# Reading a minibinder interface on D-glucuronyl C5-epimerase

A tryptophan stands out at one end of this site on D-glucuronyl C5-epimerase from Bacillales, next to a largely helical surface. The binder is a 90-residue miniprotein that lays its second and third helices across that surface.

Target sequence: MRVVPLFQKTVAEGGVRAQFEGTYDFYEECPTTPSSFILNGFMFSLIGLYDLHTASNQEDAHHLFQSGMRTLKRMLPLYDLGNRTAYDLTHYTAASGGPNIAKWGYHITHIHLLEALNSIHQDDEFETTLHRWKGYLQGKSGGV

Starting binder: ERERRRERRRRRRRRRRRDDDDDDDEDEDDLAFLFDAIKYYKSKFDRAAEFFDKWEDEGDHNYEETYNEETKVVKKMLKEWRKKLREFLE

Structure prediction before any mutation:
Amino acid sequence: MRVVPLFQKTVAEGGVRAQFEGTYDFYEECPTTPSSFILNGFMFSLIGLYDLHTASNQEDAHHLFQSGMRTLKRMLPLYDLGNRTAYDLTHYTAASGGPNIAKWGYHITHIHLLEALNSIHQDDEFETTLHRWKGYLQGKSGGV
Amino acid sequence: ERERRRERRRRRRRRRRRDDDDDDDEDEDDLAFLFDAIKYYKSKFDRAAEFFDKWEDEGDHNYEETYNEETKVVKKMLKEWRKKLREFLE
């Protein structure tokens, strides 16, 4: 039985691909309408796509990884609340309530997943972001 | 055993080079496997994070100690995730 790749199908088509700003591909943990953009699931997907590419030389996995890394870099500031990270972006997409603030366990998970991605492909914006997010654990506010 | 798996994959790939249409099916299966593996390991991360948050809520603790313990958990789980994926593909 052939299995259709879920990363290339949209949520409406029964897959996990969502679009941010019409051009940035995101891979949803919980496919919803409107999109939720849960951060940790997205970063897990990127790490997995990279490892699939390196282990099997899959060209599709490489393209999906590159596209998702573009998206992550674009979207990272939206998850930064100035004193913690957001778990998702439902406060933007659902137009209701305040941000879904990540509990400290999830905030620490965001740091470690982004560290793993930065070790795969170093990026100055990722390093700046990591510095800020680690600072929040010590009570610092964004901007310094 | 790993070597026998690699040899079987190389034989299949050599046979399929003459039939280009079939290579796309193998890539689709690997992506489906990856998605399932992500969901499985993500659920284990979620449980660890929720346990950690409950411990934080119920106990007096130091953020530095919390960060160090979470670091150990995340690093171990990332290693296990990447090892299992590599074993499946090799």
């Amino acid at each position: 039985m052939r299995v259709v790749p879920l990363f290339q199908k949209t949520v409406a088509e029964g897959g996990v691909r969502a679009q941010f700003e019409g051009t940035y591909d995101f891979y949803e943990e919980c496919p919803t309408t409107p999109s939720s953009f849960i951060l940790n699931g997205f970063m897990f997907s990127l790490i997995g796509l990279y490892d699939l590419h390196t282990a099997s030389n899959q060209e599709d996995a490489h393209h999906l990884f590159q596209s998702g890394m573009r998206t992550l870099k674009r979207m990272l500031p939206l998850y930064d609340l100035g004193n913690r990270t957001a778990y998702d972006l439902t406060h933007y997409t659902a137009a209701s309530g305040g941000p879904n603030i990540a509990k400290w366990g999830y905030h620490i998970t965001h740091i470690h997943l982004l560290e793993a991605l930065n070790s795969i492909h170093q990026d100055d914006e990722f390093e700046t972001t990591l510095h800020r997010w680690k600072g929040y654990l010590q009570g610092k506010s964004g901007g310094v | 055993e790993r070597e026998r798996r690699r040899e079987r994959r190389r034989r299949r790939r050599r046979r399929r080079r003459r039939d280009d249409d079939d290579d796309d099916d193998e890539d689709e299966d690997d992506l489906a496997f990856l998605f399932d593996a992500i969901k499985y390991y993500k659920s284990k991360f979620d449980r660890a994070a929720e346990f950690f948050d409950k411990w934080e809520d119920e106990g007096d603790h130091n953020y530095e100690e919390t960060y160090n313990e979470e670091t150990k958990v995340v690093k171990k789980m990332l290693k296990e995730w990447r090892k299992k994926l590599r074993e499946f593909l090799e």

All structures and outcomes here are model predictions, and experiments could disagree. Each round mutates the reference, meaning the best design so far. Mutated positions belong to the binder, and their contact partners to the target.

## Round 1: Y67D

Compared with the reference, the binder carrying Y67D shows a predicted loss of affinity. Y67, on helix 3, rests against target I108 and L137, while the variant cannot be placed reliably. A short, charged aspartate is probably poor cover for those hydrophobic side chains.

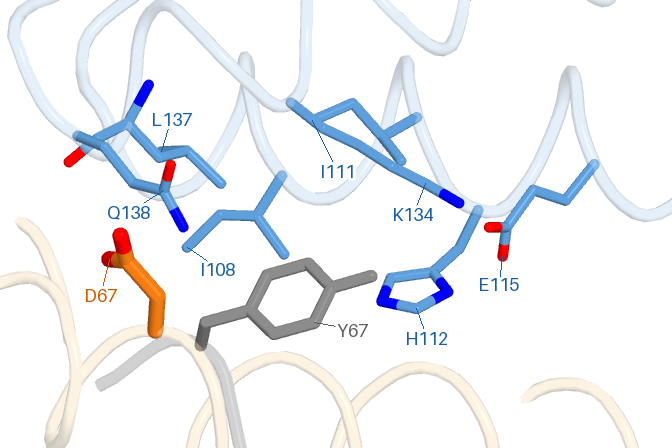
Y67D near target I108, H112 and L137, with the old side chain gray, the new one orange and target residues blue. Each close-up shows one of several predicted models, with close polar atoms joined by dashes; the text goes by what most predictions agree on, which may be fewer bonds.

## Round 2: L34Y, F35M, V74I

Once L34Y, F35M and V74I are introduced, the modelled interaction weakens. In the reference, L34 lies on target G48, L49 and L52, F35 on L6 and V16, and V74 on H112. The variant's pose is uncertain. Tyrosine may crowd position 34, but the mutations cannot be judged separately.

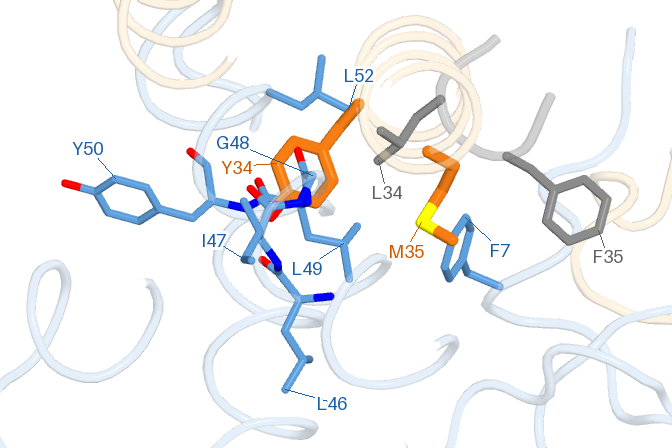
L34Y and F35M laid onto the earlier design's pose, near target F7, G48, L49 and L52.

## Round 3: E56F

Modelling suggests that the binder gains affinity with E56F. Both side chains at this helix 2 position touch target W104, but a phenyl ring plausibly suits the indole better than a carboxylate does. E56F is carried forward.

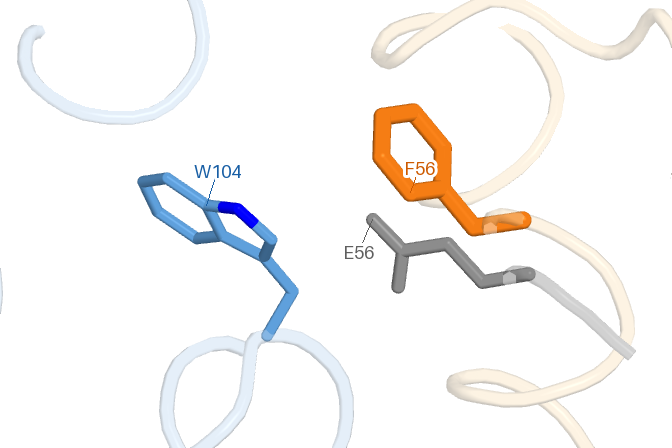
E56F beside target W104.

## Round 4: R82T

The predicted effect of R82T is much weaker binding. R82 reaches from helix 3 to contact target I47 and form a salt bridge with D51. Threonine has neither the length nor the charge, which may explain why no dependable pose emerges.

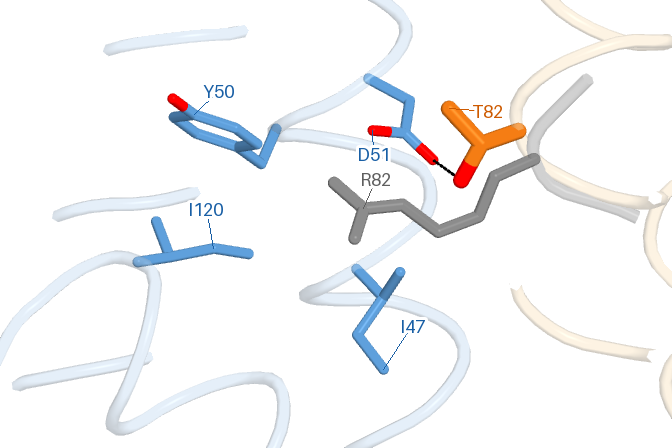
R82T near target I47 and D51.

## Round 5: K42N

K42N is expected to weaken the complex greatly. K42, midway along helix 2, pairs with target E29, hydrogen-bonds to N40 and lies against F44. The variant has no clear binding mode. Asparagine can hydrogen-bond, but is neutral and probably too short here.

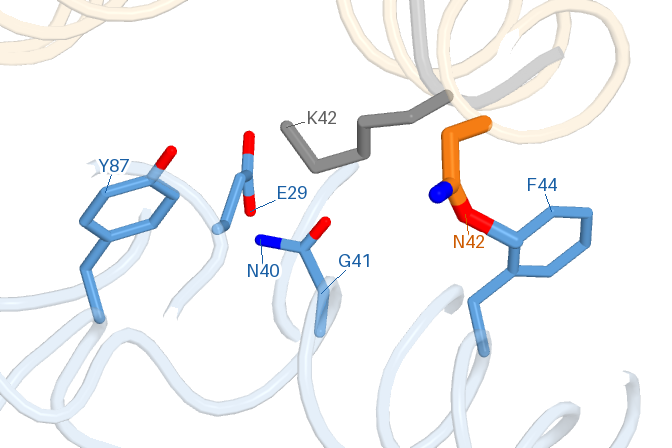
K42N among target E29, N40 and F44.

## Round 6: L34K

Against the reference, the L34K binder shows a large predicted drop in affinity. L34 nestles among target F7, G48, L49 and L52. With lysine the model cannot settle on a pose, likely because burying a charge in this greasy patch is costly.

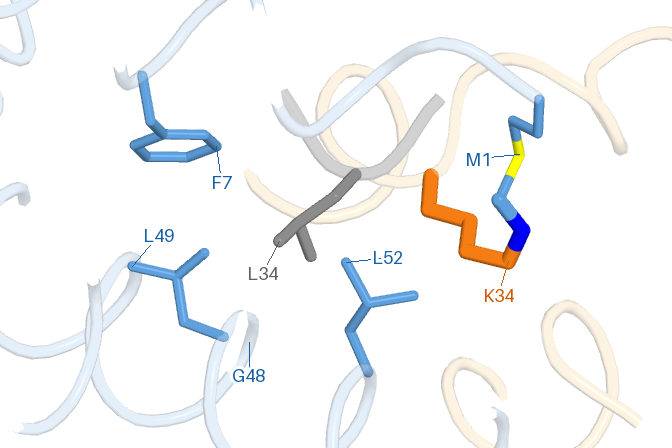
L34K among target F7, G48, L49 and L52.

## Round 7: D53Y

With D53Y in place, the computed interaction weakens sharply. D53, on helix 2, touches target K103 and hydrogen-bonds to the backbone of W104 and G105. A small carboxylate suits backbone NH groups, and bulky tyrosine probably cannot take its place. The variant's placement is unreliable.

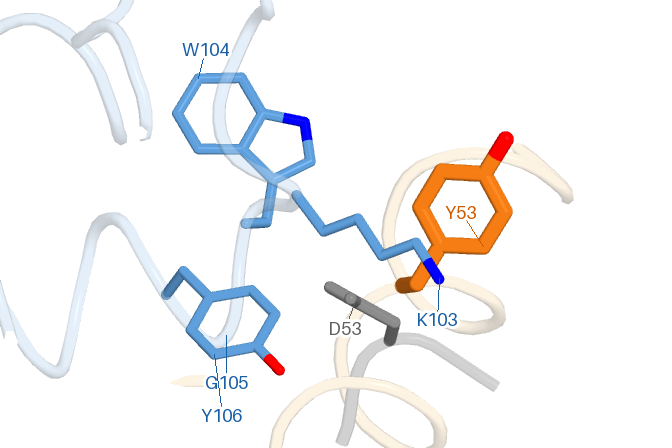
D53Y beside target K103, W104 and G105.

## Round 8: K42L

Modelling suggests a loss of affinity upon K42L. Leucine touches target E29, G41 and F44, but gives up the salt bridge and the N40 hydrogen bond. Binder L31 also leaves target L52. Both replacements for lysine remove its charge, which seems to matter, though leucine's packing may soften the loss.

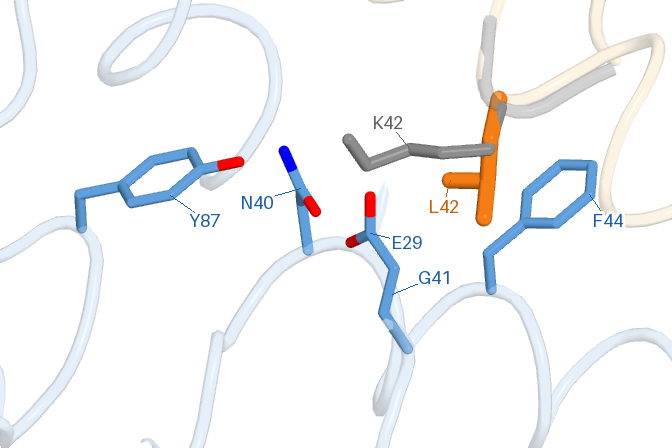
K42L among target E29, N40, G41 and F44.

## Round 9: D27S, E70F, W81V

Together, D27S, E70F and W81V give much poorer predicted binding. S27 hydrogen-bonds to target Q58 and removes a like-charge approach to D60. F70 keeps contact with G105 and I108 but loses the hydrogen bond to T109. V81 no longer reaches F44, I47 and G48, which tryptophan covers. The helix 3 losses are plausible causes, though neither is isolated.

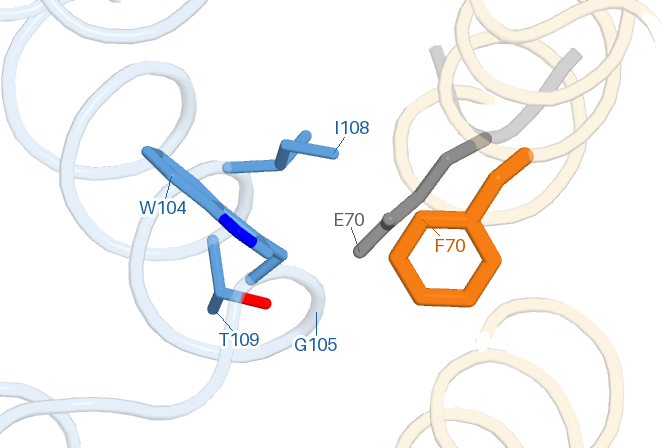
E70F near target G105, I108 and T109.

## Round 10: E70I

E70I is expected to weaken the complex. Isoleucine stays against target I108 but loses G105 and the T109 hydrogen bond, while binder E50 comes off target Y106. Position 70 appears to need a polar tip as well as packing.

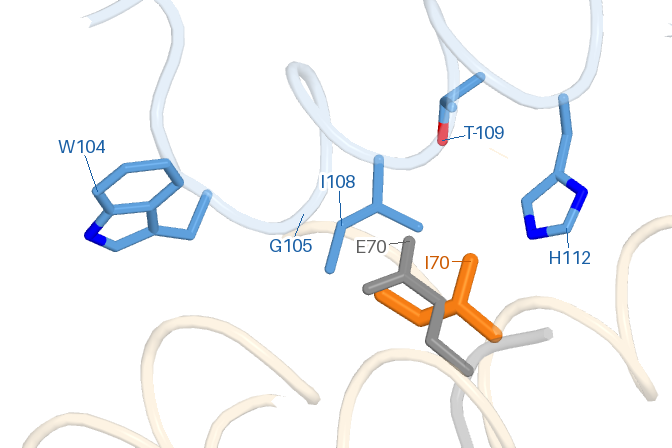
E70I near target G105, I108 and T109.

## Round 11: Y63P

Relative to the reference, the Y63P binder shows a large predicted gain in affinity. Proline keeps tyrosine's contacts with target W104 and L137. Nearby, binder D57 gains a salt bridge to target K103, and binder E64 reaches target L137 and Q138, although D53 loses its bond to the W104 backbone. Proline often suits the start of a helix and may help seat helix 3. Y63P joins the reference.

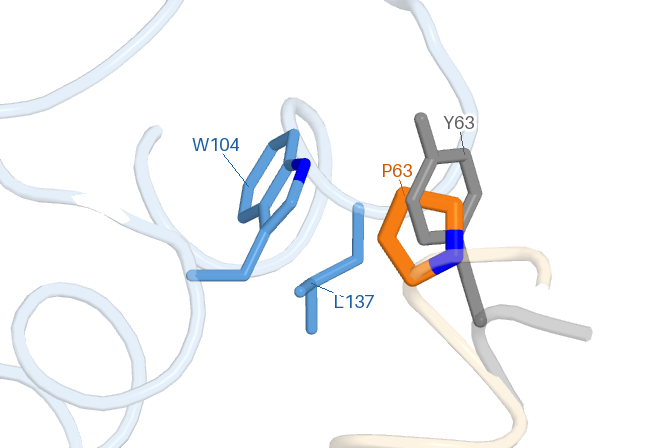
Y63P beside target W104 and L137.

## Round 12: D30Q

Once D30Q is introduced, the modelled interaction becomes far weaker. Glutamine keeps this helix 2 position against target L52 and adds a hydrogen bond to Q58, while binder Y41 loses target F44. These contacts do not explain so large a drop.

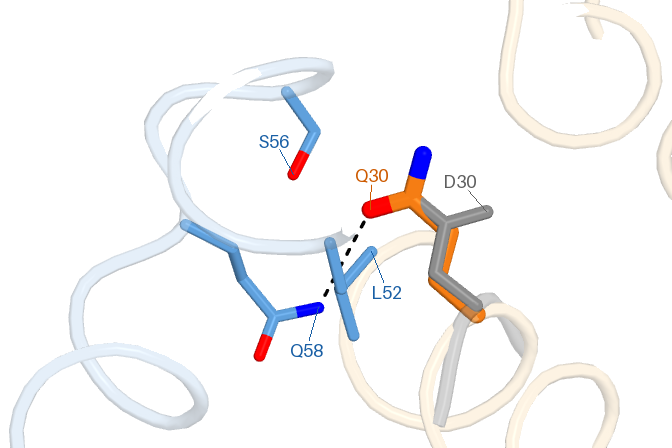
D30Q near target L52, S56 and Q58.

## Round 13: R4Q, L34F, T71Q

Modelling suggests that R4Q, L34F and T71Q together cost a great deal of affinity. Position 4, on helix 1, stays off the target, F34 keeps leucine's partners, and Q71 still meets H112. The pose shifts, however, with binder L31 leaving target L52 and binder K42 leaving F44. A ring at 34 may wedge the helix aside, but that mutation is not tested alone.

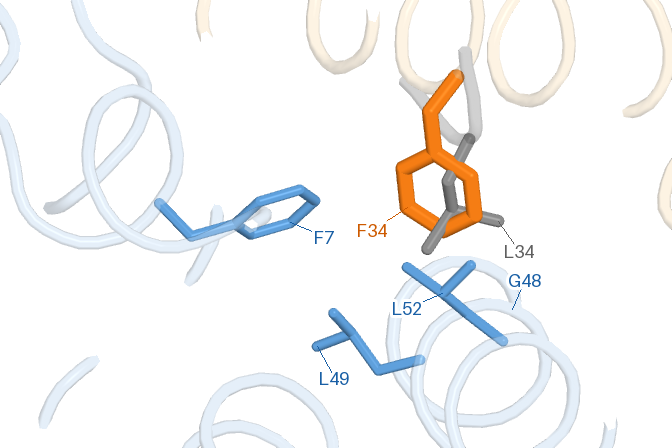
L34F among target F7, G48, L49 and L52.

## Round 14: A49I

The computed effect of A49I is a steep fall in affinity. Both residues sit against target G105 and Y106, but with isoleucine, binder D46 and E50 lose hold of Y106. The branched side chain probably props helix 2 away from a surface that alanine fits closely.

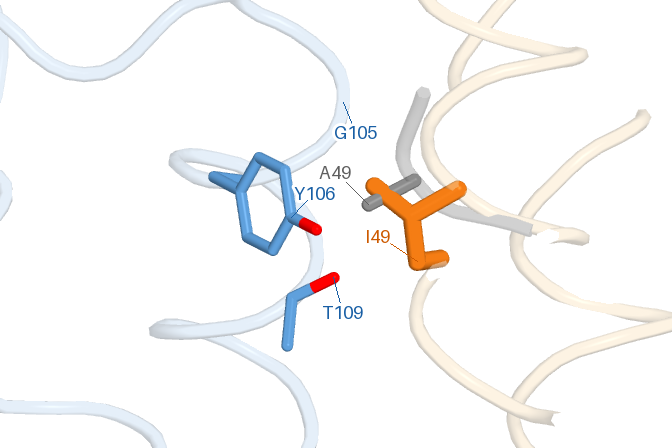
A49I against target G105 and Y106.

## Round 15: F56I

F56I is expected to weaken the complex considerably. Isoleucine still touches target W104, but the salt bridge from binder D57 to target K103 disappears. Since phenylalanine outperforms both glutamate and isoleucine, its flat ring seems to matter beyond simple hydrophobicity.

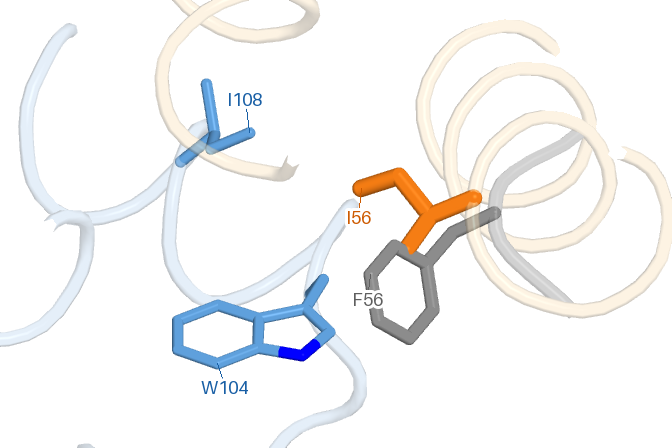
F56I near target W104 and I108.

## Round 16: A32N, F35A, T71K

Compared with the reference, the binder carrying A32N, F35A and T71K gains predicted affinity. N32 newly grazes target L6. A35 only brushes L6 and F7, where phenylalanine lies against both and V16. K71 stays on H112, now with a backbone hydrogen bond.

The pose shifts: binder K42 trades its hydrogen bond to target N40 for one to Y87, D46 bonds to N40 and escapes repulsion from E29, and F45 reaches L113. Less bulk at 35 may permit this reseating, but no single mutation can be credited. All three are kept.

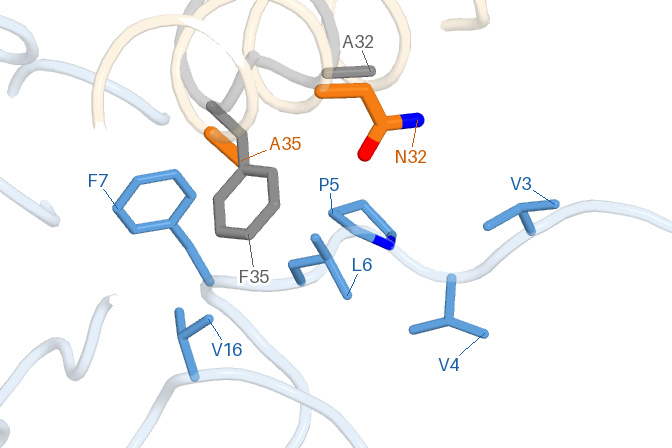
F35A and A32N near target L6, F7 and V16.

## Round 17: D25E, E28A, E70V

With D25E, E28A and E70V, the modelled interaction weakens. Position 25 remains out of contact, and A28 sits more closely on target V3 and P5. V70 keeps I108 and H112 but loses the hydrogen bonds to T109. That echoes E70I, although the other mutations may contribute.

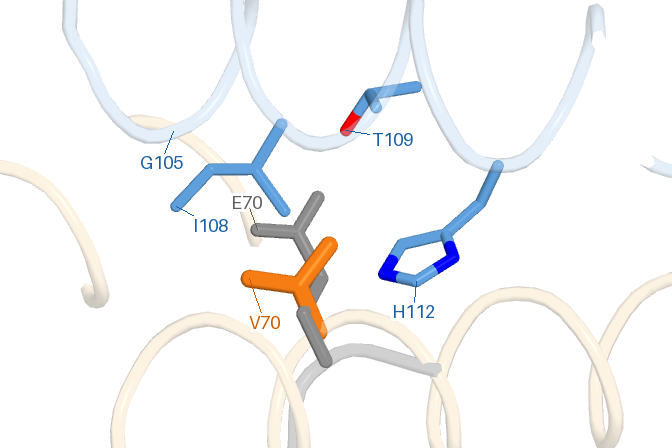
E70V near target I108, T109 and H112.

## Round 18: Y67D

Modelling suggests a large loss of affinity when Y67D is made in this reference. Y67 now spans target I111, H112, K134 and L137 and hydrogen-bonds to E115. Aspartate holds only H112 and L137, and binder D46 again approaches the like charge of target E29. As in round 1, losing the ring's broad coverage is the likely problem.

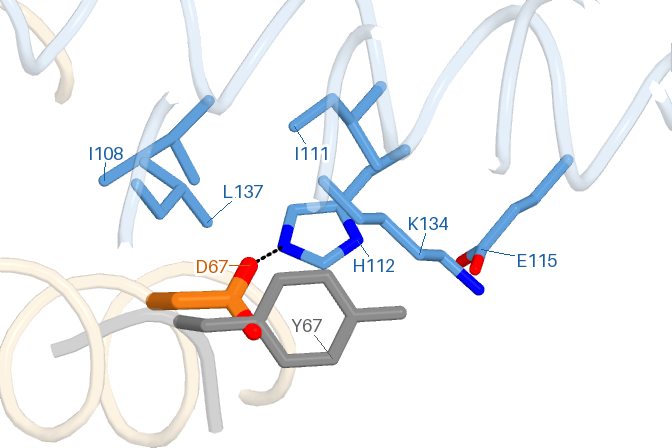
Y67D near target I111, H112, E115, K134 and L137.

## What this target wants

The best design comes from round 16 and carries A32N, F35A, E56F, Y63P and T71K. It is predicted to bind far better than the start, with a confidently modelled interface.

Final binder: ERERRRERRRRRRRRRRRDDDDDDDEDEDDLNFLADAIKYYKSKFDRAAEFFDKWFDEGDHNPEETYNEEKKVVKKMLKEWRKKLREFLE

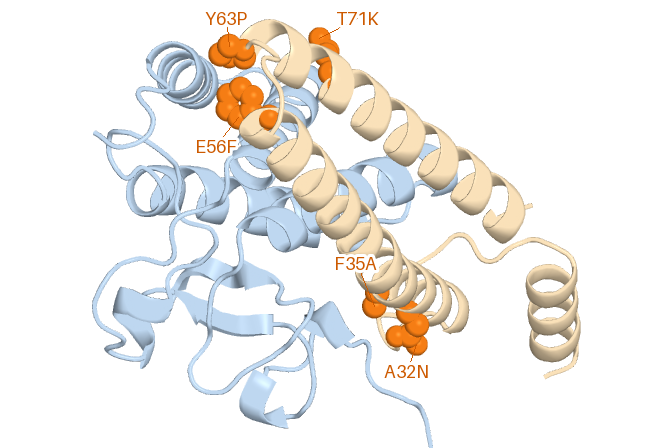
The final complex, with the target pale blue, the binder pale orange and side chains that differ from the start as orange spheres.

On helix 2, the predictions favor leucine at 34 in the target's F7/L49/L52 patch, lysine at 42 opposite E29, a small residue at 49 against G105, aspartate at 53 by the W104 backbone, and an aromatic ring at 56 on W104. They also prefer aspartate to glutamine at 30, for unclear reasons.

On helix 3, they favor proline at 63, tyrosine at 67 across target I111 and L137, and glutamate at 70 for T109. Binder R82 is worth keeping, although its D51 salt bridge comes from an earlier pose. Support for W81, and for N32, A35 and K71, comes only from combined mutations.

The predictions disfavor charge in the hydrophobic patch at 34, added bulk at 49 or 53, a short acid at 67, and hydrophobic replacements for the polar anchors at 42 and 70.